The target is an alkaline metalloendoprotease from Gammaproteobacteria.

Target sequence: MFVFGASSDSNRAGQDTIRDFVSGQDKIDVSAISTLSALQFVNAFSGHAGEAILNYNQSSNLGSLAIDFTGQGAGEFLVGTVGQAFAADIIV

Starting binder sequence: SSEAEAVQLLIEFIIDGLAPYLDDKDLQALFQIDDPKEQKKLAFKLIKKAVKKAKKKGDVKKEAAKFAAGIDKLPPEFAKELKKELKKAAS

This is the structural model for those sequences.
Amino acid sequence: MFVFGASSDSNRAGQDTIRDFVSGQDKIDVSAISTLSALQFVNAFSGHAGEAILNYNQSSNLGSLAIDFTGQGAGEFLVGTVGQAFAADIIV
Amino acid sequence: SSEAEAVQLLIEFIIDGLAPYLDDKDLQALFQIDDPKEQKKLAFKLIKKAVKKAKKKGDVKKEAAKFAAGIDKLPPEFAKELKKELKKAAS
């Protein structure tokens, strides 16, 4: 379980990459930051609050999770993973 | 491969230290490239872009220790060039 506090603490300014992420066993918990009931996973931010982008590159085994909590059209929250994370691994 | 390992180090530096200075589209593009040589090239280009933006915001001096620590983890050929860029940006 990887728990994140305030978005300013994990806001793009140096959130460490989660190593050895195992989907189904490990979770990314952003419920302390979020006032949202659910995320909408998208390919590009459109300015709606609650949009999230999951990326994974199989060649490097690196992924990322970006979340736009406030609808600014940008990923205010960004965390990297070594290993693939899926939508079900994220607790809002 | 050693190329993929170098790319991993560059991308980790980007995510851990430079994300505030890059657009979401820039970050997403890194994950869509399958060729490690092309990933490395884009990653380094984005690191240079981020350093220039940090200079424009006046952040290089206050972030200097964090940037230096991240650079020391990079492959030597990239670390040398970035140290030069940071010295220029801090002046």

Every structure and binding outcome here is a computed prediction rather than a measurement.

## Trial 1

Q: The binder's Ala4, in helix 1, makes no lasting contact with the target. Which direction does predicted affinity move with Ala4Lys?

A: Upward, and the change is kept. Lys4 hydrogen-bonds to the backbone of target Ser59, and binder Leu27 now rests against target Leu78. The longer side chain probably reaches a loop that alanine cannot.

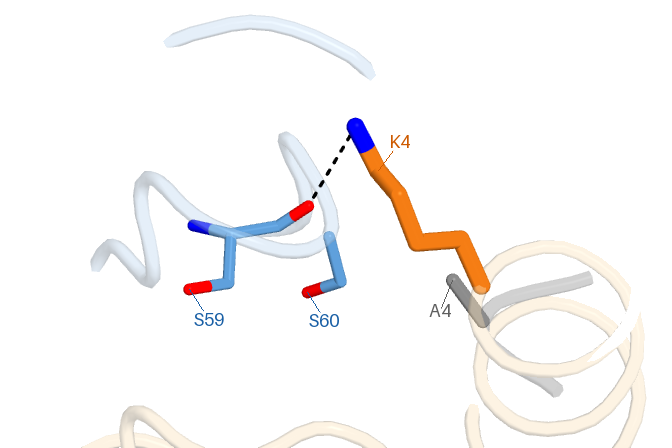
Ala4Lys beside target Ser59 and Ser60, with the old side chain gray, the new one orange and target residues blue. In every panel, a dashed line is a polar contact in that particular model; the description keeps to bonds found in a majority of the models.

## Trial 2

Q: Binder Glu12 forms a salt bridge with target Arg19, while Gln32 grazes target Asn57. Predict how Glu12Ala with Gln32Met shifts affinity.

A: Downward; predicted affinity drops sharply, and both changes are discarded. No reliable binding arrangement emerges. Losing the salt bridge is a plausible cause, though Met32 may contribute.

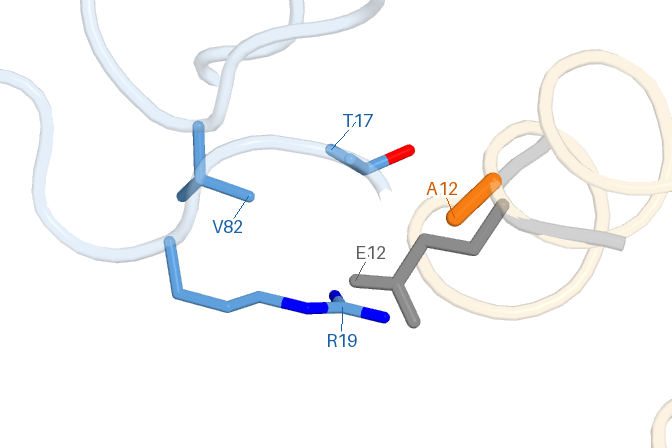
Glu12Ala with target Thr17, Arg19 and Val82.

## Trial 3

Q: Binder Gln28 hydrogen-bonds to target Asn43's backbone and touches Ile53; binder Ile33's backbone bonds to target Asn57. Is the predicted effect of Gln28Phe with Ile33Met enhancing, neutral or detrimental?

A: Detrimental, so neither stays. The binder's placement becomes uncertain. Methionine could still make the backbone bond, so suspicion falls on phenylalanine, which is bulky and cannot replace glutamine's hydrogen bond.

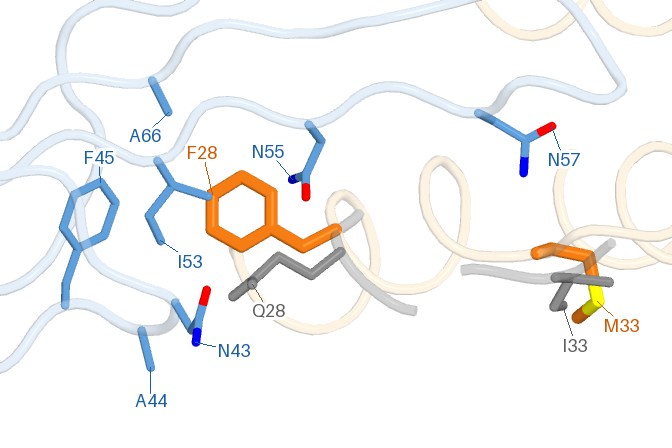
Gln28Phe and Ile33Met near target Asn43, Ile53, Asn55 and Asn57.

## Trial 4

Q: In binder helix 2, Leu27 touches target Leu78, and Gln28 contacts target Asn43 and Ile53. Which way does modelled affinity move with Leu27Ile and Gln28Asn?

A: Upward, and both carry forward. Ile27 only brushes target Arg12 and Leu78, while Asn28 hydrogen-bonds to target Asn55. Binder Phe31 gains packing against target Asn57, and Pro20 loses it against target Arg12. The shorter amide may suit the strand carrying Asn55, though its effect is not isolated.

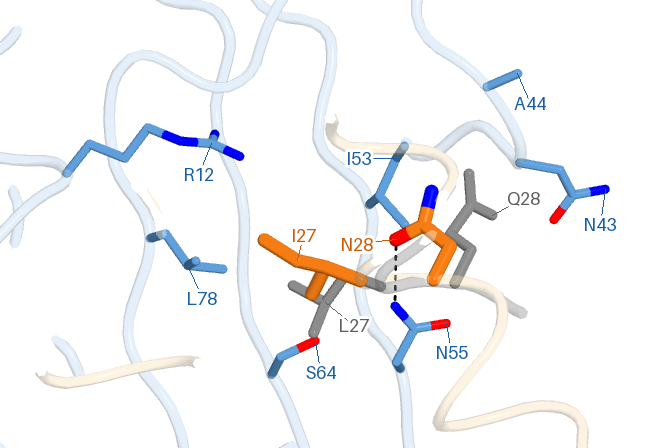
Leu27Ile and Gln28Asn near target Arg12, Asn43, Asn55 and Leu78.

## Trial 5

Q: Binder Glu12 touches target Thr17 and pairs with Arg19; binder Ala19's backbone bonds to target Arg12. Predict the affinity shift from Glu12Tyr with Ala19Arg.

A: Downward; affinity likely falls, and both are dropped. Tyr12 lies against target Thr17, Arg19 and Val82. The binder's new Arg19 bonds to target Gly75's backbone and touches Leu78. But the salt bridges from binder Glu12 and from Asp24 (to target Arg12) disappear, and the new contacts apparently cannot compensate.

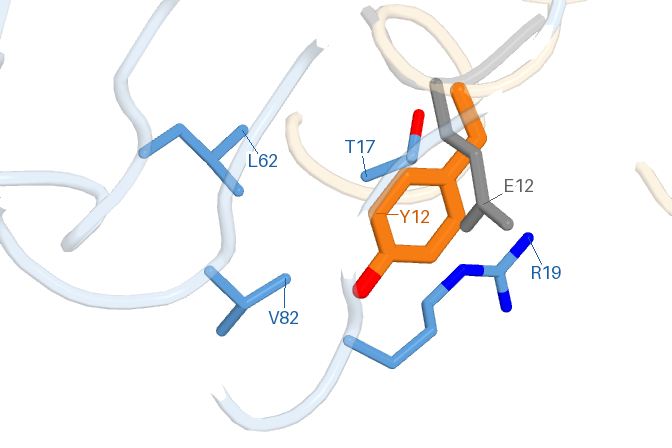
Glu12Tyr with target Thr17, Arg19, Leu62 and Val82.

## Trial 6

Q: Binder Glu12 pairs with target Arg19. Binder Phe31 nestles against target Asn55, Asn57 and Leu62 through Ser64, its backbone bonding to Asn57. How would you classify the predicted effect of Glu12Lys with Phe31Tyr?

A: Strongly detrimental, so both are rejected. The modelled complex is unreliable. Lysine would face a like charge, and tyrosine's hydroxyl may crowd a snug site; either could be responsible.

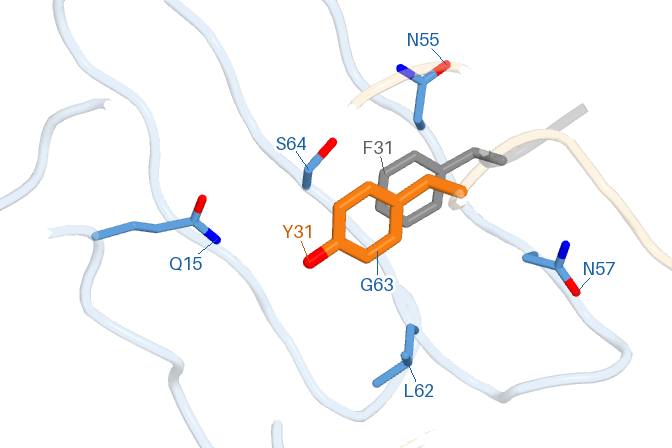
Phe31Tyr among target Asn55, Asn57, Leu62, Gly63 and Ser64.

## Trial 7

Q: Binder Asp16 hydrogen-bonds to target Gly14 and Thr17 but sits against the target's own Asp16. Binder Lys40 has no persistent target contact. Where does predicted affinity go with Asp16Tyr and Lys40Ala?

A: Upward, and both are retained. Tyr16 skims target Gly14, Gln15 and Asp16, and Ala40 stays clear. Binder Gln8 trades a bond to target Ser60 for contact with Val82. Relief of repulsion between the aspartates may outweigh the lost hydrogen bonds.

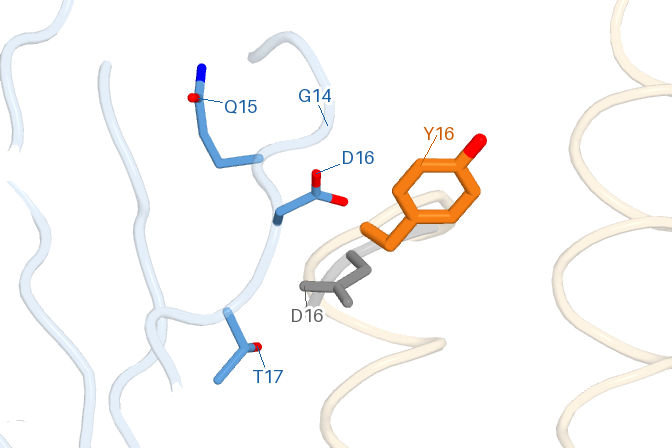
Asp16Tyr beside target Gly14, Gln15, Asp16 and Thr17.

## Trial 8

Q: Asp23, in a binder loop, lightly touches target Arg12. Predict the direction in which Asp23Ala shifts affinity.

A: Neither direction; affinity is likely about unchanged, and Asp23 stays. Alanine makes the same glancing contact, suggesting that this charge contributes little.

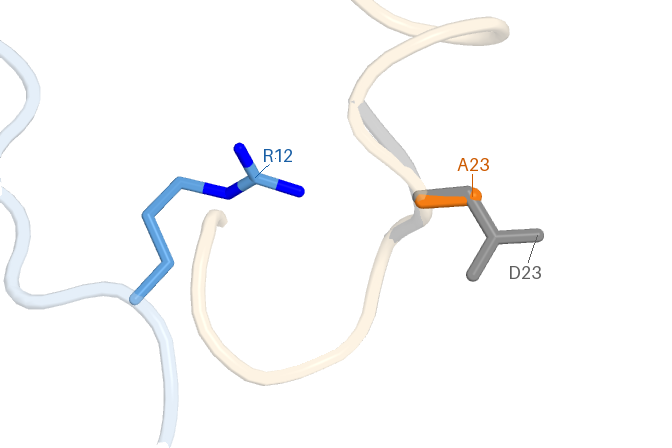
Asp23Ala near target Arg12.

## Trial 9

Q: Pro36, in binder helix 3, grazes target Ser59, while Ala68 makes no regular target contact. Are Pro36Leu and Ala68Lys together predicted to be enhancing, neutral or detrimental?

A: Enhancing, and both join the best design so far. Leu36 settles against target Ser59 and Ser60, while Lys68 remains off the interface. Binder Lys4 exchanges its bond to target Ser59 for contact with Ser60. Leucine's fuller coverage of this loop is the likelier explanation.

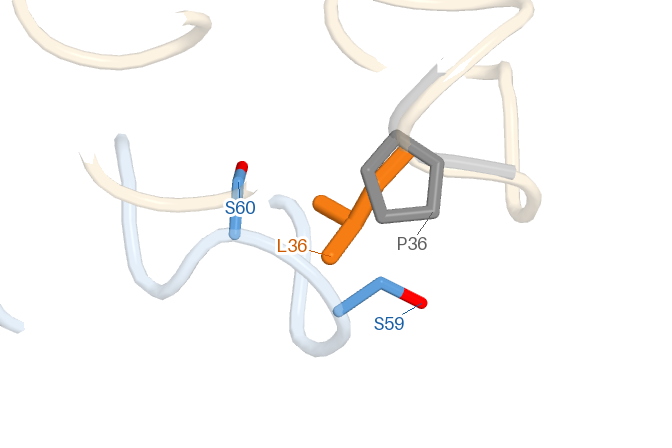
Pro36Leu against target Ser59 and Ser60.

## Trial 10

Q: Binder Lys4 touches target Ser60; binder Asn28 touches target Ile53 and bonds to Asn55. Which direction does computed affinity move with Lys4Ala and Asn28Asp?

A: Downward, so neither is adopted. Ala4 loses hold of the target, and Asp28 keeps the Asn55 bond but loses Ile53. Trial 1 suggests that returning to alanine costs something; the new charge may too.

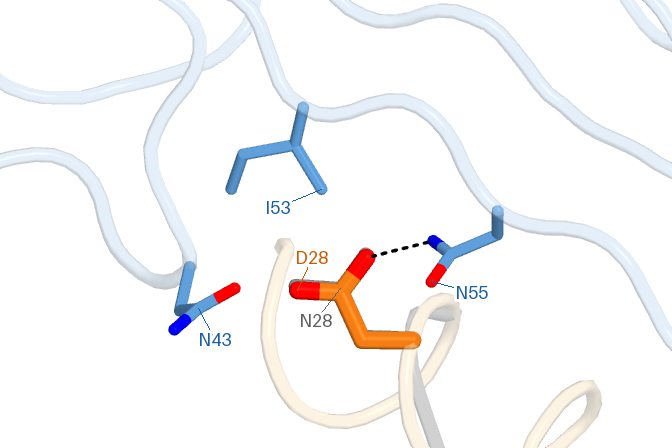
Asn28Asp with target Asn43, Ile53 and Asn55.

## Trial 11

Q: Binder Lys4 touches target Ser60, Tyr16 leans on target Asp16, Gly17 lacks a stable contact, and Pro20 brushes target Ala13. Predict the affinity shift from Lys4His, Tyr16Asn, Gly17Asp and Pro20Gly together.

A: Upward; affinity likely rises, and all are kept. His4 touches target Ser60 and bonds to Ser59's backbone. Asn16 rests on target Asp16, bonds to Thr17's side chain and backbone, and bonds through its own backbone to Gln15. Binder Asp17 and Gly20 graze target Gln15, which binder Ala19 now contacts too. Asparagine plausibly restores aspartate's bonding without its repulsion, but no single change can take the credit.

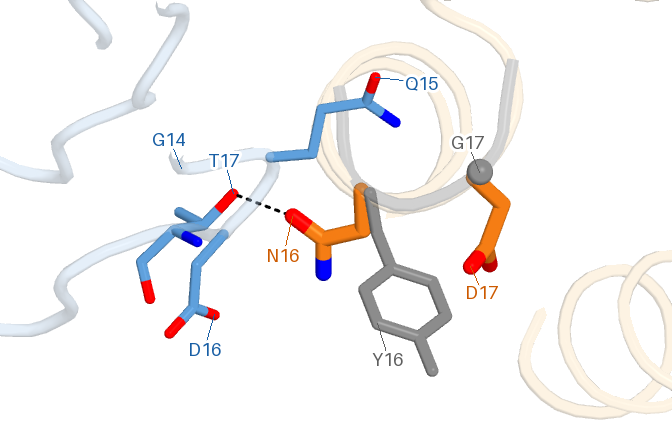
Tyr16Asn and Gly17Asp beside target Gly14, Gln15, Asp16 and Thr17.

## Trial 12

Q: Binder Gln8 lies against target Leu62 and Val82, and Asn16 bonds to target Gln15 and Thr17. How would you classify the predicted effect of Gln8Asp with Asn16Arg?

A: Detrimental, and both are set aside. Asp8 forms a salt bridge with target Arg19 but gives up its packing. Arg16 only skims target Gly14 through Asp16. Binder Ile27 gains contact with target Leu78, while Ala19 and Asn28 lose target Gln15 and Ile53, respectively. The new charge pair apparently cannot repay these losses.

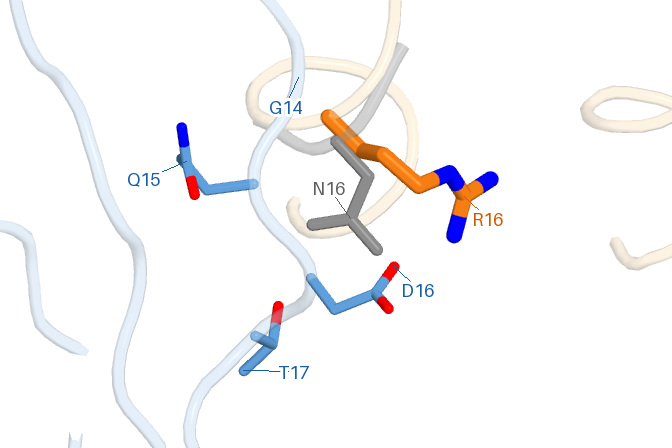
Asn16Arg near target Gly14, Gln15, Asp16 and Thr17.

## Trial 13

Q: Binder Ile11 touches target Leu62, and Glu12 contacts target Thr17 and Arg19. Which way does expected affinity move with Ile11Leu and Glu12Asn?

A: Steeply downward, so neither survives. Leu11 still touches target Leu62, and Asn12 bonds to target Thr17, but the salt bridge is gone. Binder Gln8 loses target Val82, while Asn16's backbone bond and Ala19's contact with target Gln15 vanish. Glu12 may anchor the whole helix.

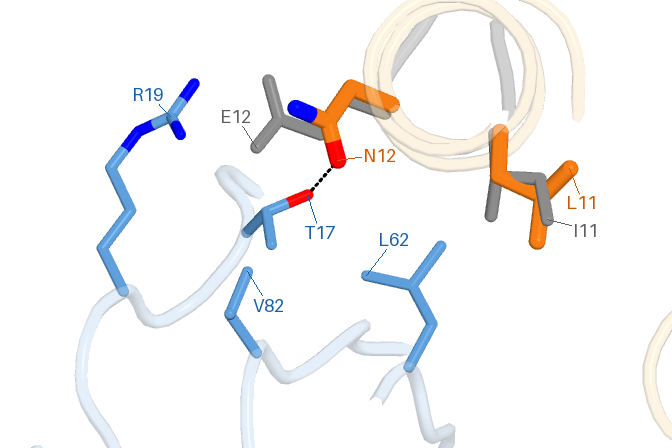
Ile11Leu and Glu12Asn with target Thr17, Arg19, Leu62 and Val82.

## Trial 14

Q: Binder Leu22's backbone bonds to target Arg12, and Lys66 brushes target Asn11. Predict how Leu22Met with Lys66Ser shifts affinity.

A: Neither way; predicted affinity holds about level, and the best design so far stands. Met22 preserves the bond, which needs no particular side chain. Ser66 loses a contact that was probably marginal.

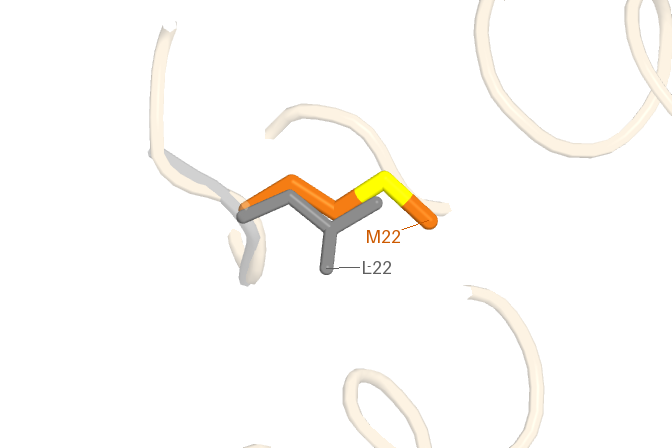
Leu22Met, with no target residue close enough to be drawn.

## Trial 15

Q: Binder Leu30 grazes target Asn57, Phe31 sits against target Asn55, Asn57 and Leu62 through Ser64, Leu36 covers target Ser59 and Ser60, and Lys62 lacks a consistent contact. Are Leu30Gln, Phe31Ile, Leu36Ala and Lys62Arg together predicted to be enhancing, neutral or detrimental?

A: Severely detrimental, and none is kept. No trustworthy placement is found. Losing the flat ring at 31 and shrinking 36 could both strip away packing, though the effects cannot be separated.

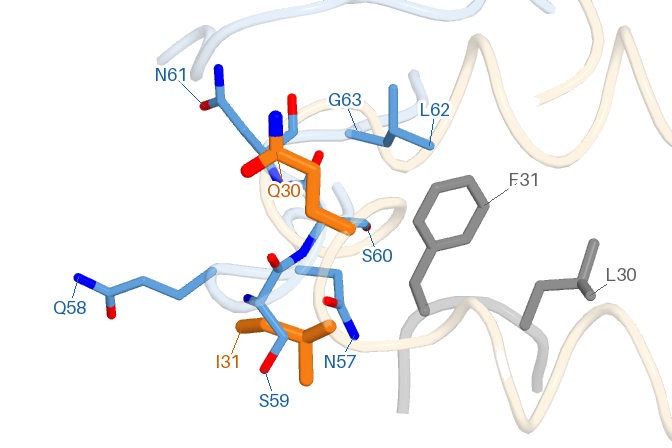
Phe31Ile and Leu30Gln, overlaid on the earlier design's pose, near target Asn57, Leu62 and Gly63.

## Trial 16

Q: Binder Val7 lightly touches target Ser60 and Leu62, while Leu36 covers target Ser59 and Ser60. Which direction does predicted affinity move with Val7Thr and Leu36Asn?

A: Far downward, and both are discarded. Thr7 loses contact, Asn36 only skims the serines, and binder Gln8 loses target Val82. Polar replacements may pack poorly here, though these modest losses do not fully explain so large a drop.

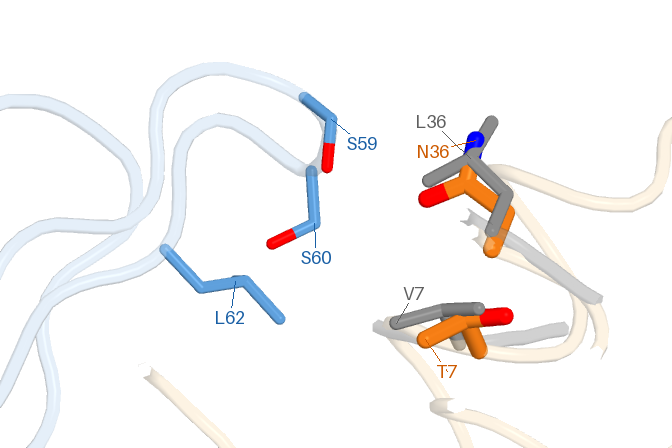
Val7Thr and Leu36Asn near target Ser59, Ser60 and Leu62.

## What the predictions favor

The best design overall comes from trial 11 and is predicted, with a confidently modelled interface, to bind far better than the start.

Final binder sequence: SSEHEAVQLLIEFIINDLAGYLDDKDINALFQIDDLKEQAKLAFKLIKKAVKKAKKKGDVKKEAAKFKAGIDKLPPEFAKELKKELKKAAS

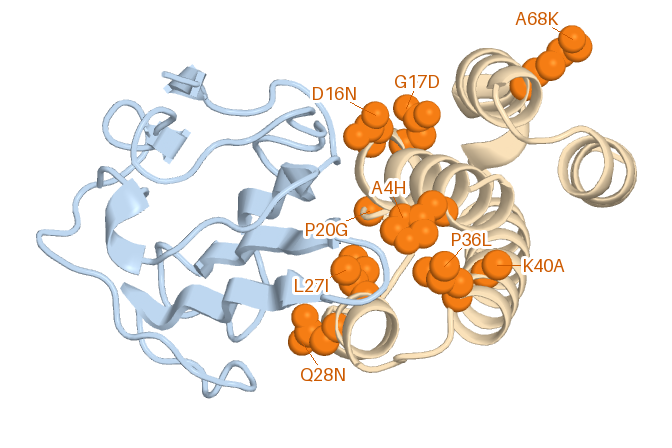
The final complex, with the target pale blue, the binder pale orange and side chains that differ from the start as orange spheres.

In binder helix 1, the predictions favor glutamate at 12 facing target Arg19, and a neutral residue at 16, preferably asparagine bonding to target Thr17. Position 4 benefits from lysine or histidine reaching the target's Ser59–Ser60 loop. Binder Gln8, Ile11 and Ile15 supply packing against the strands bearing target Leu62, Leu78 and Val82.

Farther along the binder, the favored arrangement has Asp24 paired with target Arg12, a small neutral amide at 28 for target Asn55, phenylalanine at 31 against target Leu62 through Ser64, and leucine at 36 over the serine loop. Binder positions 19, 22, 33 and 34 add backbone hydrogen bonds.

The predictions argue against replacing binder Glu12 or Phe31, placing a charge at 16, using phenylalanine or aspartate at 28, or putting a small or polar residue at 36. These cautions all rest on combined changes, so each is an inference.